A binder for this site faces a mixed surface, where a helix and the neighbouring strands present hydrocarbon side chains among polar and charged ones. Covering hydrocarbon releases water favorably, but covering a polar group costs energy unless it finds a new partner. The target is ribonuclease P protein subunit p20 from Spirurina, possibly just one domain of it, and the binder is an 85-residue miniprotein.

Target sequence: MSAAAARTTVHIDEVEYELKKRLPPKFPKTKNDIYITRNTSLEGQKARIQKLLDEKFDEVVLHGLGAAVSRTINLALQLQRRLADTVKLDVRTSSVMVTDDLFPLYDEVDFATRNRSISAVHILISRRTHP

Starting binder: GSDILKKIEIIPNSDNTYTIRFEAKPIDTDEDIDEFTKELFKYLKEYAKKNGVPEERFPAILALIAIFYAINGQPFFEFTLDLSN

Predicted starting complex, target first:
């Protein structure tokens, strides 16, 4: 393990700063809004979502931001393959503004912030009802 | 083969639209979906890097390709994508 890894960056954009990402803004949500992270267990969430659709809700919405976008789409596709024509997908995308805090690594450098836009995906998975 | 995405082409048109063509093997398993999304994401990341496209457009492209594939179930697709919004 490098004892100086956080302090030593040769000729990289963050040579003067340690970057700390702020959490993205939260949106109001119901019990059927599921936020996916890049570390979310796909098997665990498939089981949870299938149970929600079987027992409590006609629909769920998956939300994936930034690095979690690909995993969110992967999860939705696996769910659609398992549930086939009993569900439909409605996919929407958005951009979310996030803020990074730039903590100085040296006394001569001041604290700063940086704004950036990240991608987000929102996937509505709903049951098709049939009499 | 071993690759679910056999071919993918992203062709910029003259007006901020893109023609997208792809060919994929049928998806039979969850592992095929995992491979499909990984291969697609890798290609889109390389395309964006090579062509200077902002990475924030990845979700729109990925989602549309995935939806076309999931809905149609066919090995060949071509569609036009407008990323101006």

All structures and binding outcomes here come from computation, and none has been measured.

At the start, the binder's first helix lays Ile33, Phe36 and Thr37 against the target's helical residues Asn74, Leu77 and Gln78, while binder Asp30 forms salt bridges with target Lys46 and Arg81. The binder's third strand meets target Leu77 and Val91. Each round is compared with the best design so far, called the reference.

Round 1 combines E56H and L64H, and predicted affinity is essentially unchanged. Binder loop position 56 only grazes the target, near Ser95, with either side chain, and strand position 64 has no lasting contact before or after. Binder Ile67 picks up target Leu89, but the starting design remains the reference.

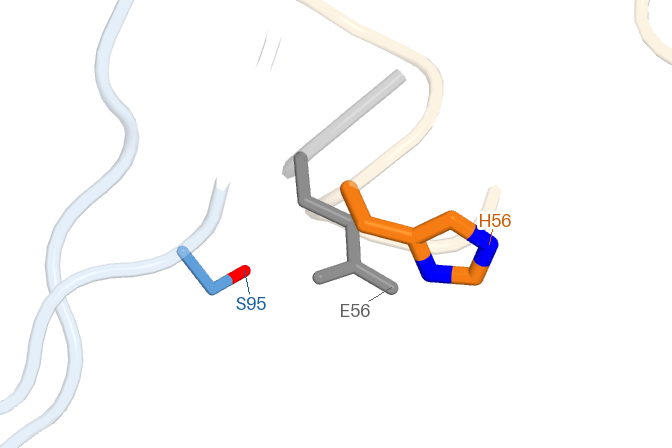
E56H near target Ser95, with the old binder laid onto the new pose; in close-ups the old side chain is gray, the new one orange and target residues blue. Each close-up shows one of several predicted models, with close polar atoms joined by dashes; the text goes by what most predictions agree on, which may be fewer bonds.

In round 2, I33L with A66V ranks far worse. In the reference, binder Ile33 rests against target Leu77, Gln78 and Arg81, and Ala66 meets Leu77 from the third strand. The variant cannot be placed reliably. Both edits reshape the hydrocarbon around Leu77, so a poor fit is plausible, but either could be responsible.

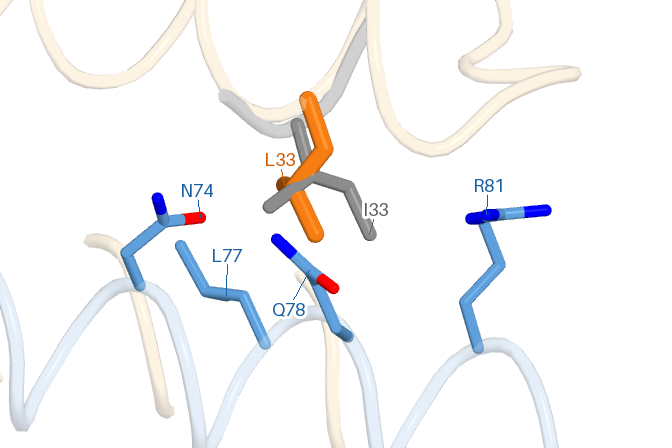
I33L with target Asn74, Leu77, Gln78 and Arg81.

Round 3 tries F41W, which ranks about level with the reference. Phe41, on the binder's first helix, touches target Ser70, and the larger indole also reaches Val69. There appears to be room here, yet the added contact brings no advantage, and Phe41 stays.

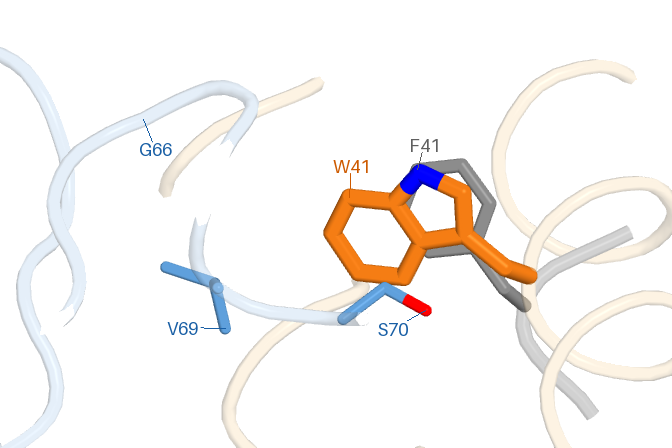
F41W with target Gly66, Val69 and Ser70.

Round 4 pairs T37N with A63K, and the model finds binding far less likely. Binder Thr37 lies against target Asn74 and hydrogen-bonds to it, while strand residue Ala63 touches target Val91. After the edits there is no dependable pose. A more polar group at 37 or a long, charged one at 63 could each disturb the packing.

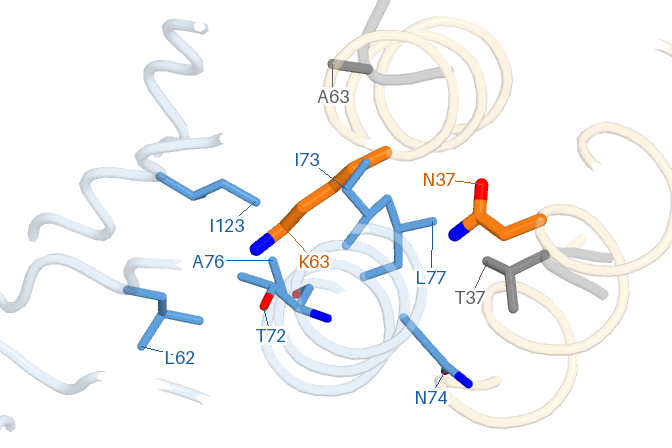
T37N and A63K laid onto the earlier pose, with target residues including Ile73, Asn74 and Leu77.

Round 5 makes T37H alone, which is predicted to diminish binding sharply. Again no trustworthy pose emerges. Histidine can form hydrogen bonds, but its ring probably does not fit where the compact threonine meets target Asn74.

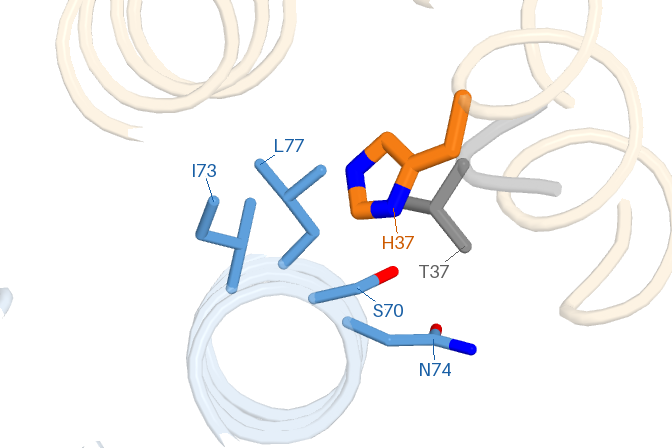
T37H with target Ser70, Ile73, Asn74 and Leu77.

Round 6 brings together I33L, E56L and A70G, and predicted affinity is much lower, with no settled pose. In the reference, binder Glu56 is peripheral and Ala70 only brushes target Leu77 and Gln80, whereas Ile33 is well engaged. I33L is shared with round 2, which makes it a suspect, although it has not been tested alone.

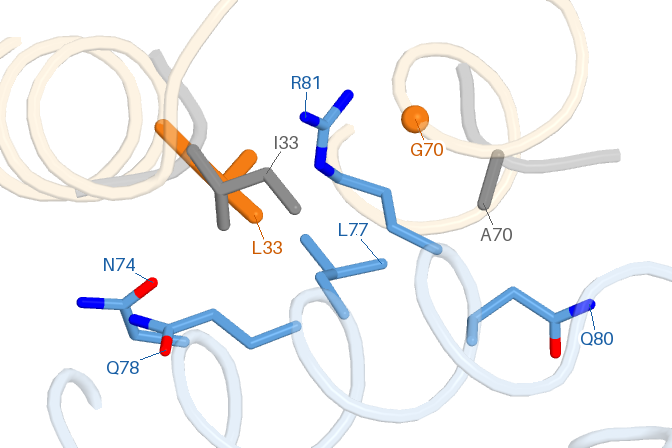
I33L and A70G with target Asn74, Leu77, Gln78, Gln80 and Arg81.

The edit in round 7 is A66M, and it ranks worse. The binder's alanine puts just a methyl group against target Leu77, and with methionine the pose becomes uncertain. Together with the valine in round 2, this suggests that there is little spare room at 66.

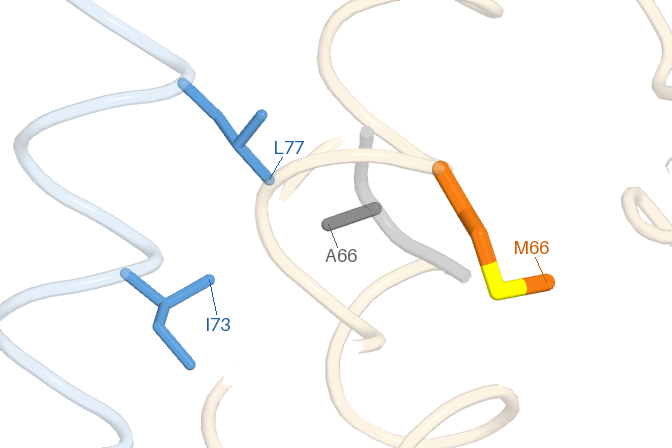
A66M with target Ile73 and Leu77.

Round 8 combines E56H, L62F and L64H, and the variant is predicted to bind more tightly. Leu62, in a binder loop, touches target Ile73, while phenylalanine covers both Ile73 and Ser70. His64 now meets target Val91, and His56 remains marginal. The histidines alone made no difference in round 1, so L62F is what improves this combination, perhaps because its broad ring covers more of the target helix. All three edits enter the reference.

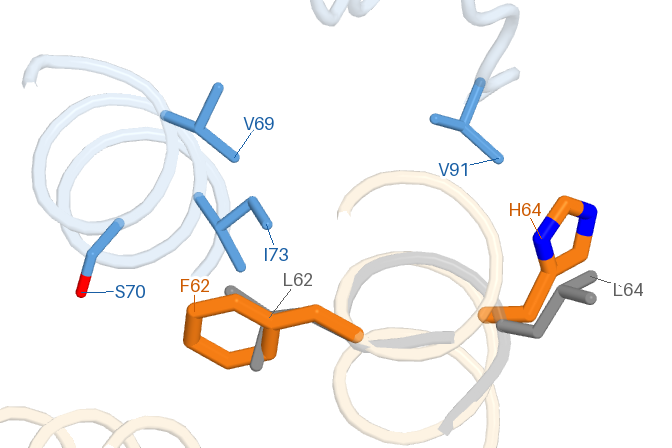
L62F and L64H with target Val69, Ser70, Ile73 and Val91.

In round 9, P59S is predicted to boost binding. The binder's loop proline lies against target Val69 and Ser119, and serine trades that packing for a hydrogen bond to Ser119. Unlike proline, serine has a backbone NH and a hydroxyl, which may better suit this polar spot on the target strand. Ser59 is carried forward.

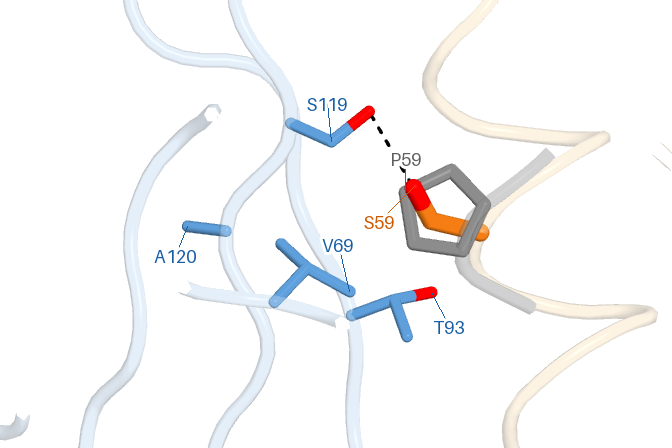
P59S with target Val69, Thr93, Ser119 and Ala120.

Round 10 tests A70G by itself, and the ranking hardly moves. The light touch of binder Ala70 on target Leu77 and Gln80 shrinks to Leu77 alone, while binder Ile33 gains target Asn74 and Ile67 gains Leu77. The methyl group seems dispensable, but the reference keeps it.

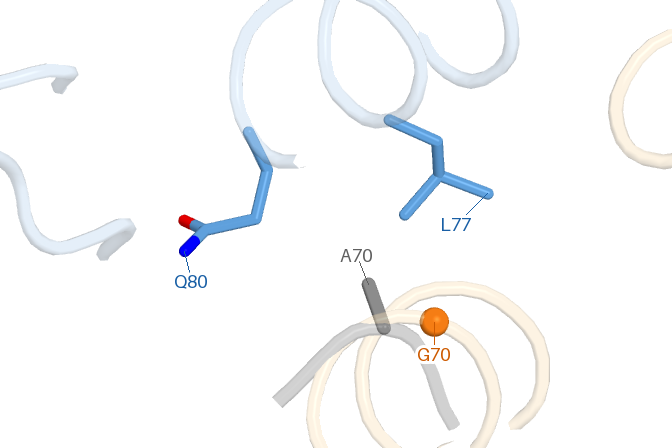
A70G with target Leu77 and Gln80.

Round 11 introduces F36T, A66P and I67P, and the design is much less likely to bind, by the model. In the reference, binder Phe36 covers target Leu77, Ala66 skims Ile73 and Leu77, and Ile67 contacts Leu89 and Val91. The variant has no reliable pose. Threonine removes a large nonpolar surface, and adjacent prolines probably distort the strand, but these effects cannot be separated.

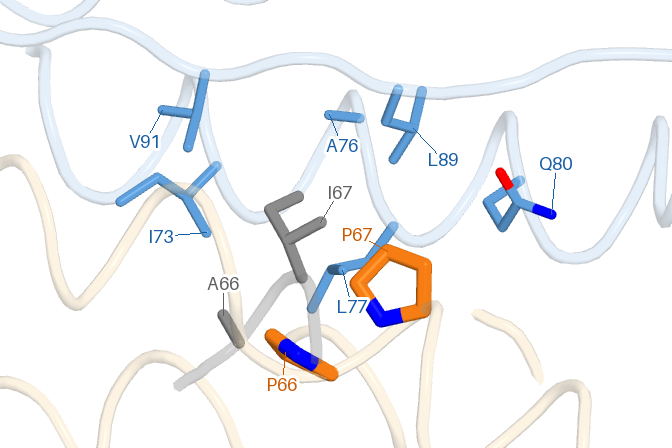
I67P and A66P laid onto the earlier pose, with target residues including Leu77, Leu89 and Val91.

Round 12 makes I67D, and predicted affinity falls steeply. Where the binder's isoleucine spans target Leu89 and Val91, aspartate retains only Val91, and binder His64 loses its own contact with that valine. The likely cost is a carboxylate pressed against hydrocarbon that cannot replace its water.

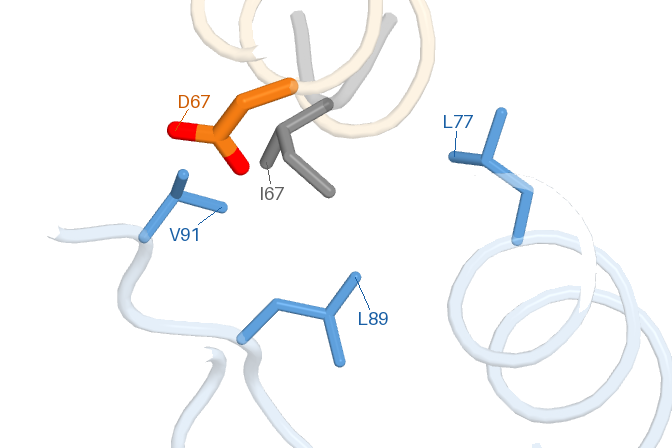
I67D with target Leu77, Leu89 and Val91.

With T37V in round 13, the design ranks better. In the current reference, binder Thr37 still rests on target Asn74 but no longer shows the starting hydrogen bond. Valine keeps the contact and the branched shape, replacing the hydroxyl with a methyl. Given the results with asparagine and histidine, the position seems to favor a compact side chain that is cheap to bury. Val37 joins the reference.

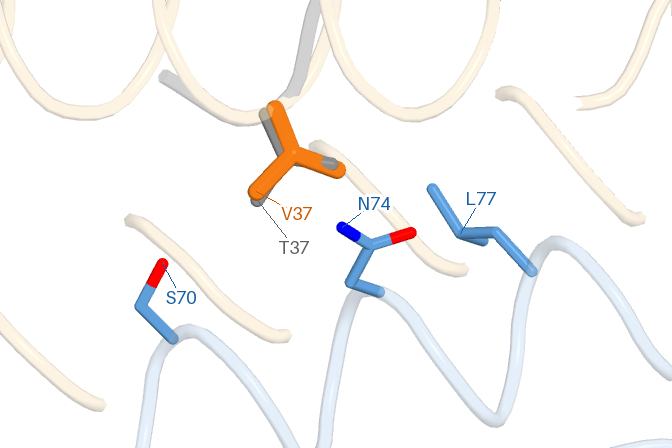
T37V with target Ser70, Asn74 and Leu77.

Round 14 pairs A70G with F79V, and predicted affinity is higher. Binder Ala70 has by now settled against target Leu77 and Gln80, and glycine gives up that contact. Position 79, in the fourth strand, is away from the target with either residue. The pose shifts, bringing binder Val37 onto target Ser70 and Phe41 onto Val69 and Ser70, while the binder loop loses earlier contacts with Ser119 and Thr93. The effect is probably indirect, and although A70G was neutral on an earlier reference, F79V has no test of its own. Both edits are kept.

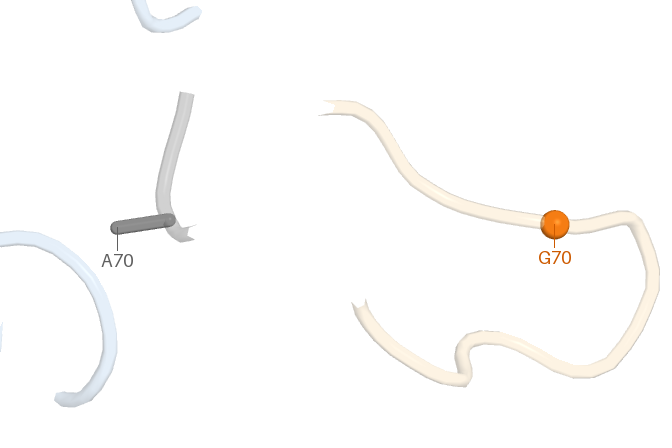
A70G, with the old binder laid onto the new pose and no target residue close enough to draw.

Round 15 tries I71Q, with little change in predicted binding. Neither side chain at this binder loop position engages the target, which fits the outcome, although binder Phe77 loses contact with target Leu77. The reference is unchanged.

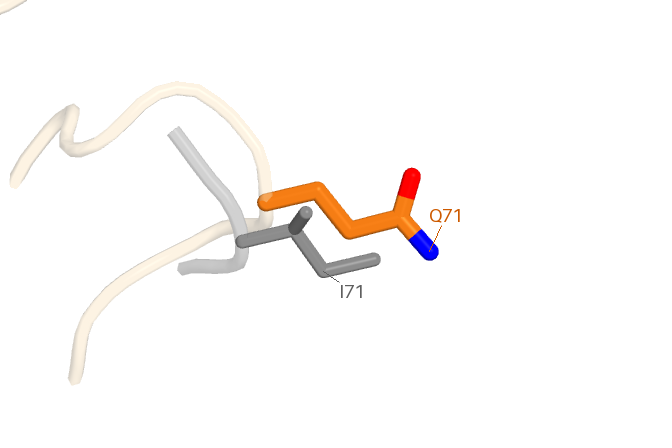
I71Q, with no target residue close enough to draw.

Round 16 combines E35R, F68L and L81F, and the variant is predicted to bind more weakly. These positions, in the binder's first helix and its third and fourth strands, make no lasting target contact before or after. Yet the pose moves: binder Phe41 leaves target Val69 and Ile73, while the loop gains contacts with Val69, Thr93 and Ser119. Altered packing within the binder is one possible cause.

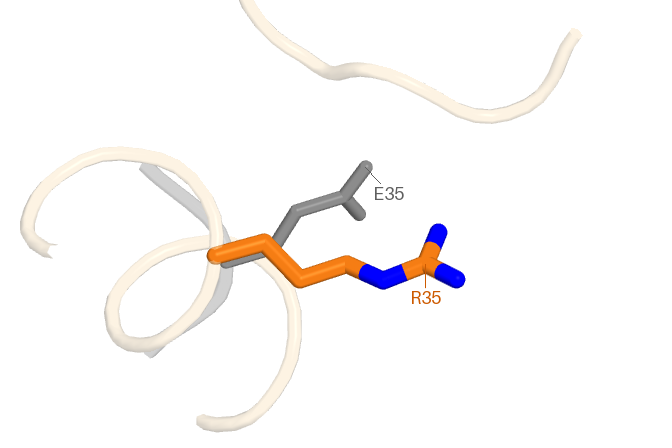
E35R, with no target residue close enough to draw.

In round 17, S59A with F68L and L81F ranks worse. In the reference, binder Ser59 touches target Gly66 and pairs backbone to backbone with Ser119, whereas alanine only grazes Thr93 and Ser119. Positions 68 and 81 stay out of contact. The pose shifts, and binder Phe41 again leaves target Val69 and Ile73, as in round 16, so the shared strand edits may matter as much as the serine.

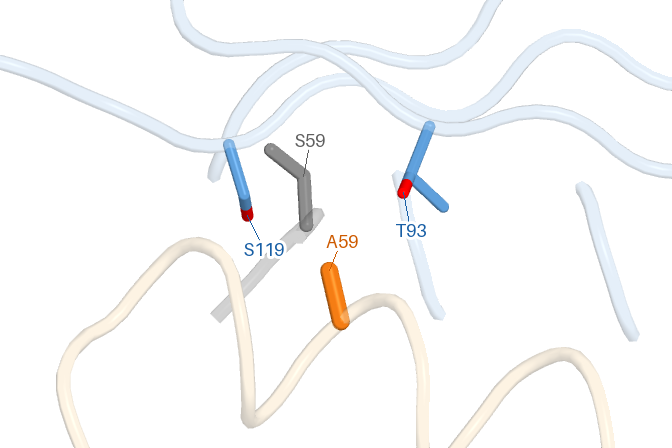
S59A with target Thr93 and Ser119, the old binder laid onto the new pose.

Round 18 makes T29Y and A60Y, which together are predicted to diminish binding greatly. In the reference's loops, Thr29 skims target Arg81 and the Ala60 backbone hydrogen-bonds to target Ser119. Neither tyrosine holds a contact, and in the shifted pose binder Ser59 and Phe62 also lose their backbone bonds to Ser119. Bulk at 60 may dislodge the loop, though T29Y could contribute.

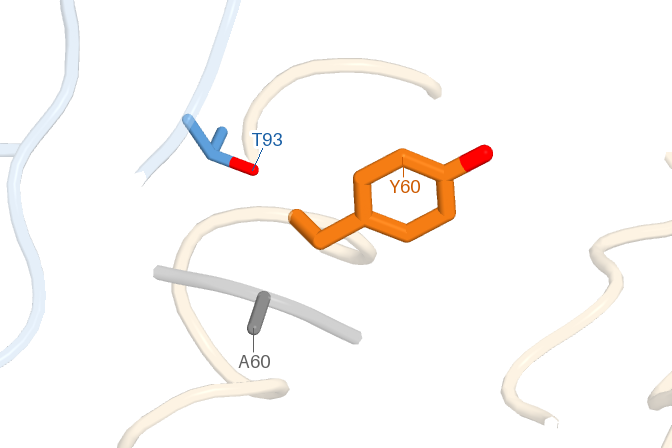
A60Y with target Thr93, the old binder laid onto the new pose.

The best design overall is therefore the one from round 14, carrying T37V, E56H, P59S, L62F, L64H, A70G and F79V. It ranks far better than the start, and its interface is predicted with confidence.

Final binder: GSDILKKIEIIPNSDNTYTIRFEAKPIDTDEDIDEFVKELFKYLKEYAKKNGVPEHRFSAIFAHIAIFYGINGQPFFEVTLDLSN

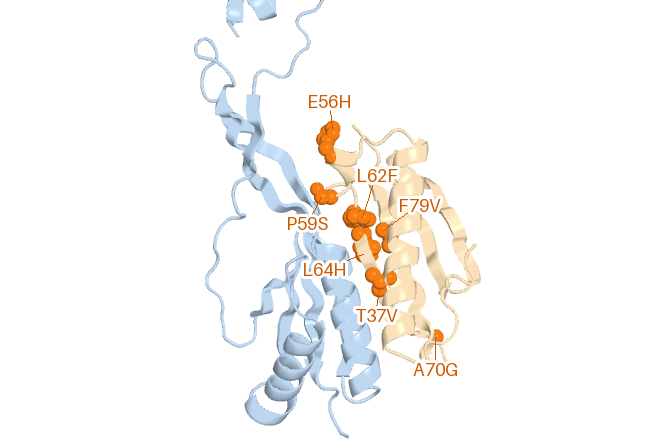
The final complex, with the target pale blue, the binder pale orange and side chains that differ from the start as orange spheres.

For this target, the predictions favor a closely fitted nonpolar centre. Binder Ile33, Phe36, Ile65, Ile67 and Phe77 cover the patch formed by target Ile73, Leu77 and Val91. A compact valine at binder 37 suits target Ser70 and Asn74, and an aromatic ring at 41 lies beside it. Polar contacts flank this centre. On one side, binder Asp30 pairs with target Lys46, Arg81 and Arg82, despite the nearby Glu43, and Asp34 hydrogen-bonds to target Asn74. On the other, the backbones of binder Ser59, Ala60 and Phe62 bond to target Ser119, and that of Ile65 to Thr93, with serine preferred over proline at 59 and phenylalanine over leucine at 62.

The predictions disfavor a carboxylate at binder 67, histidine at 37 and added bulk at 66. From combined edits only, they also caution against leucine at 33, prolines in the third strand, a large ring at 60 and changes at 68 and 81, even though those last two lie away from the target.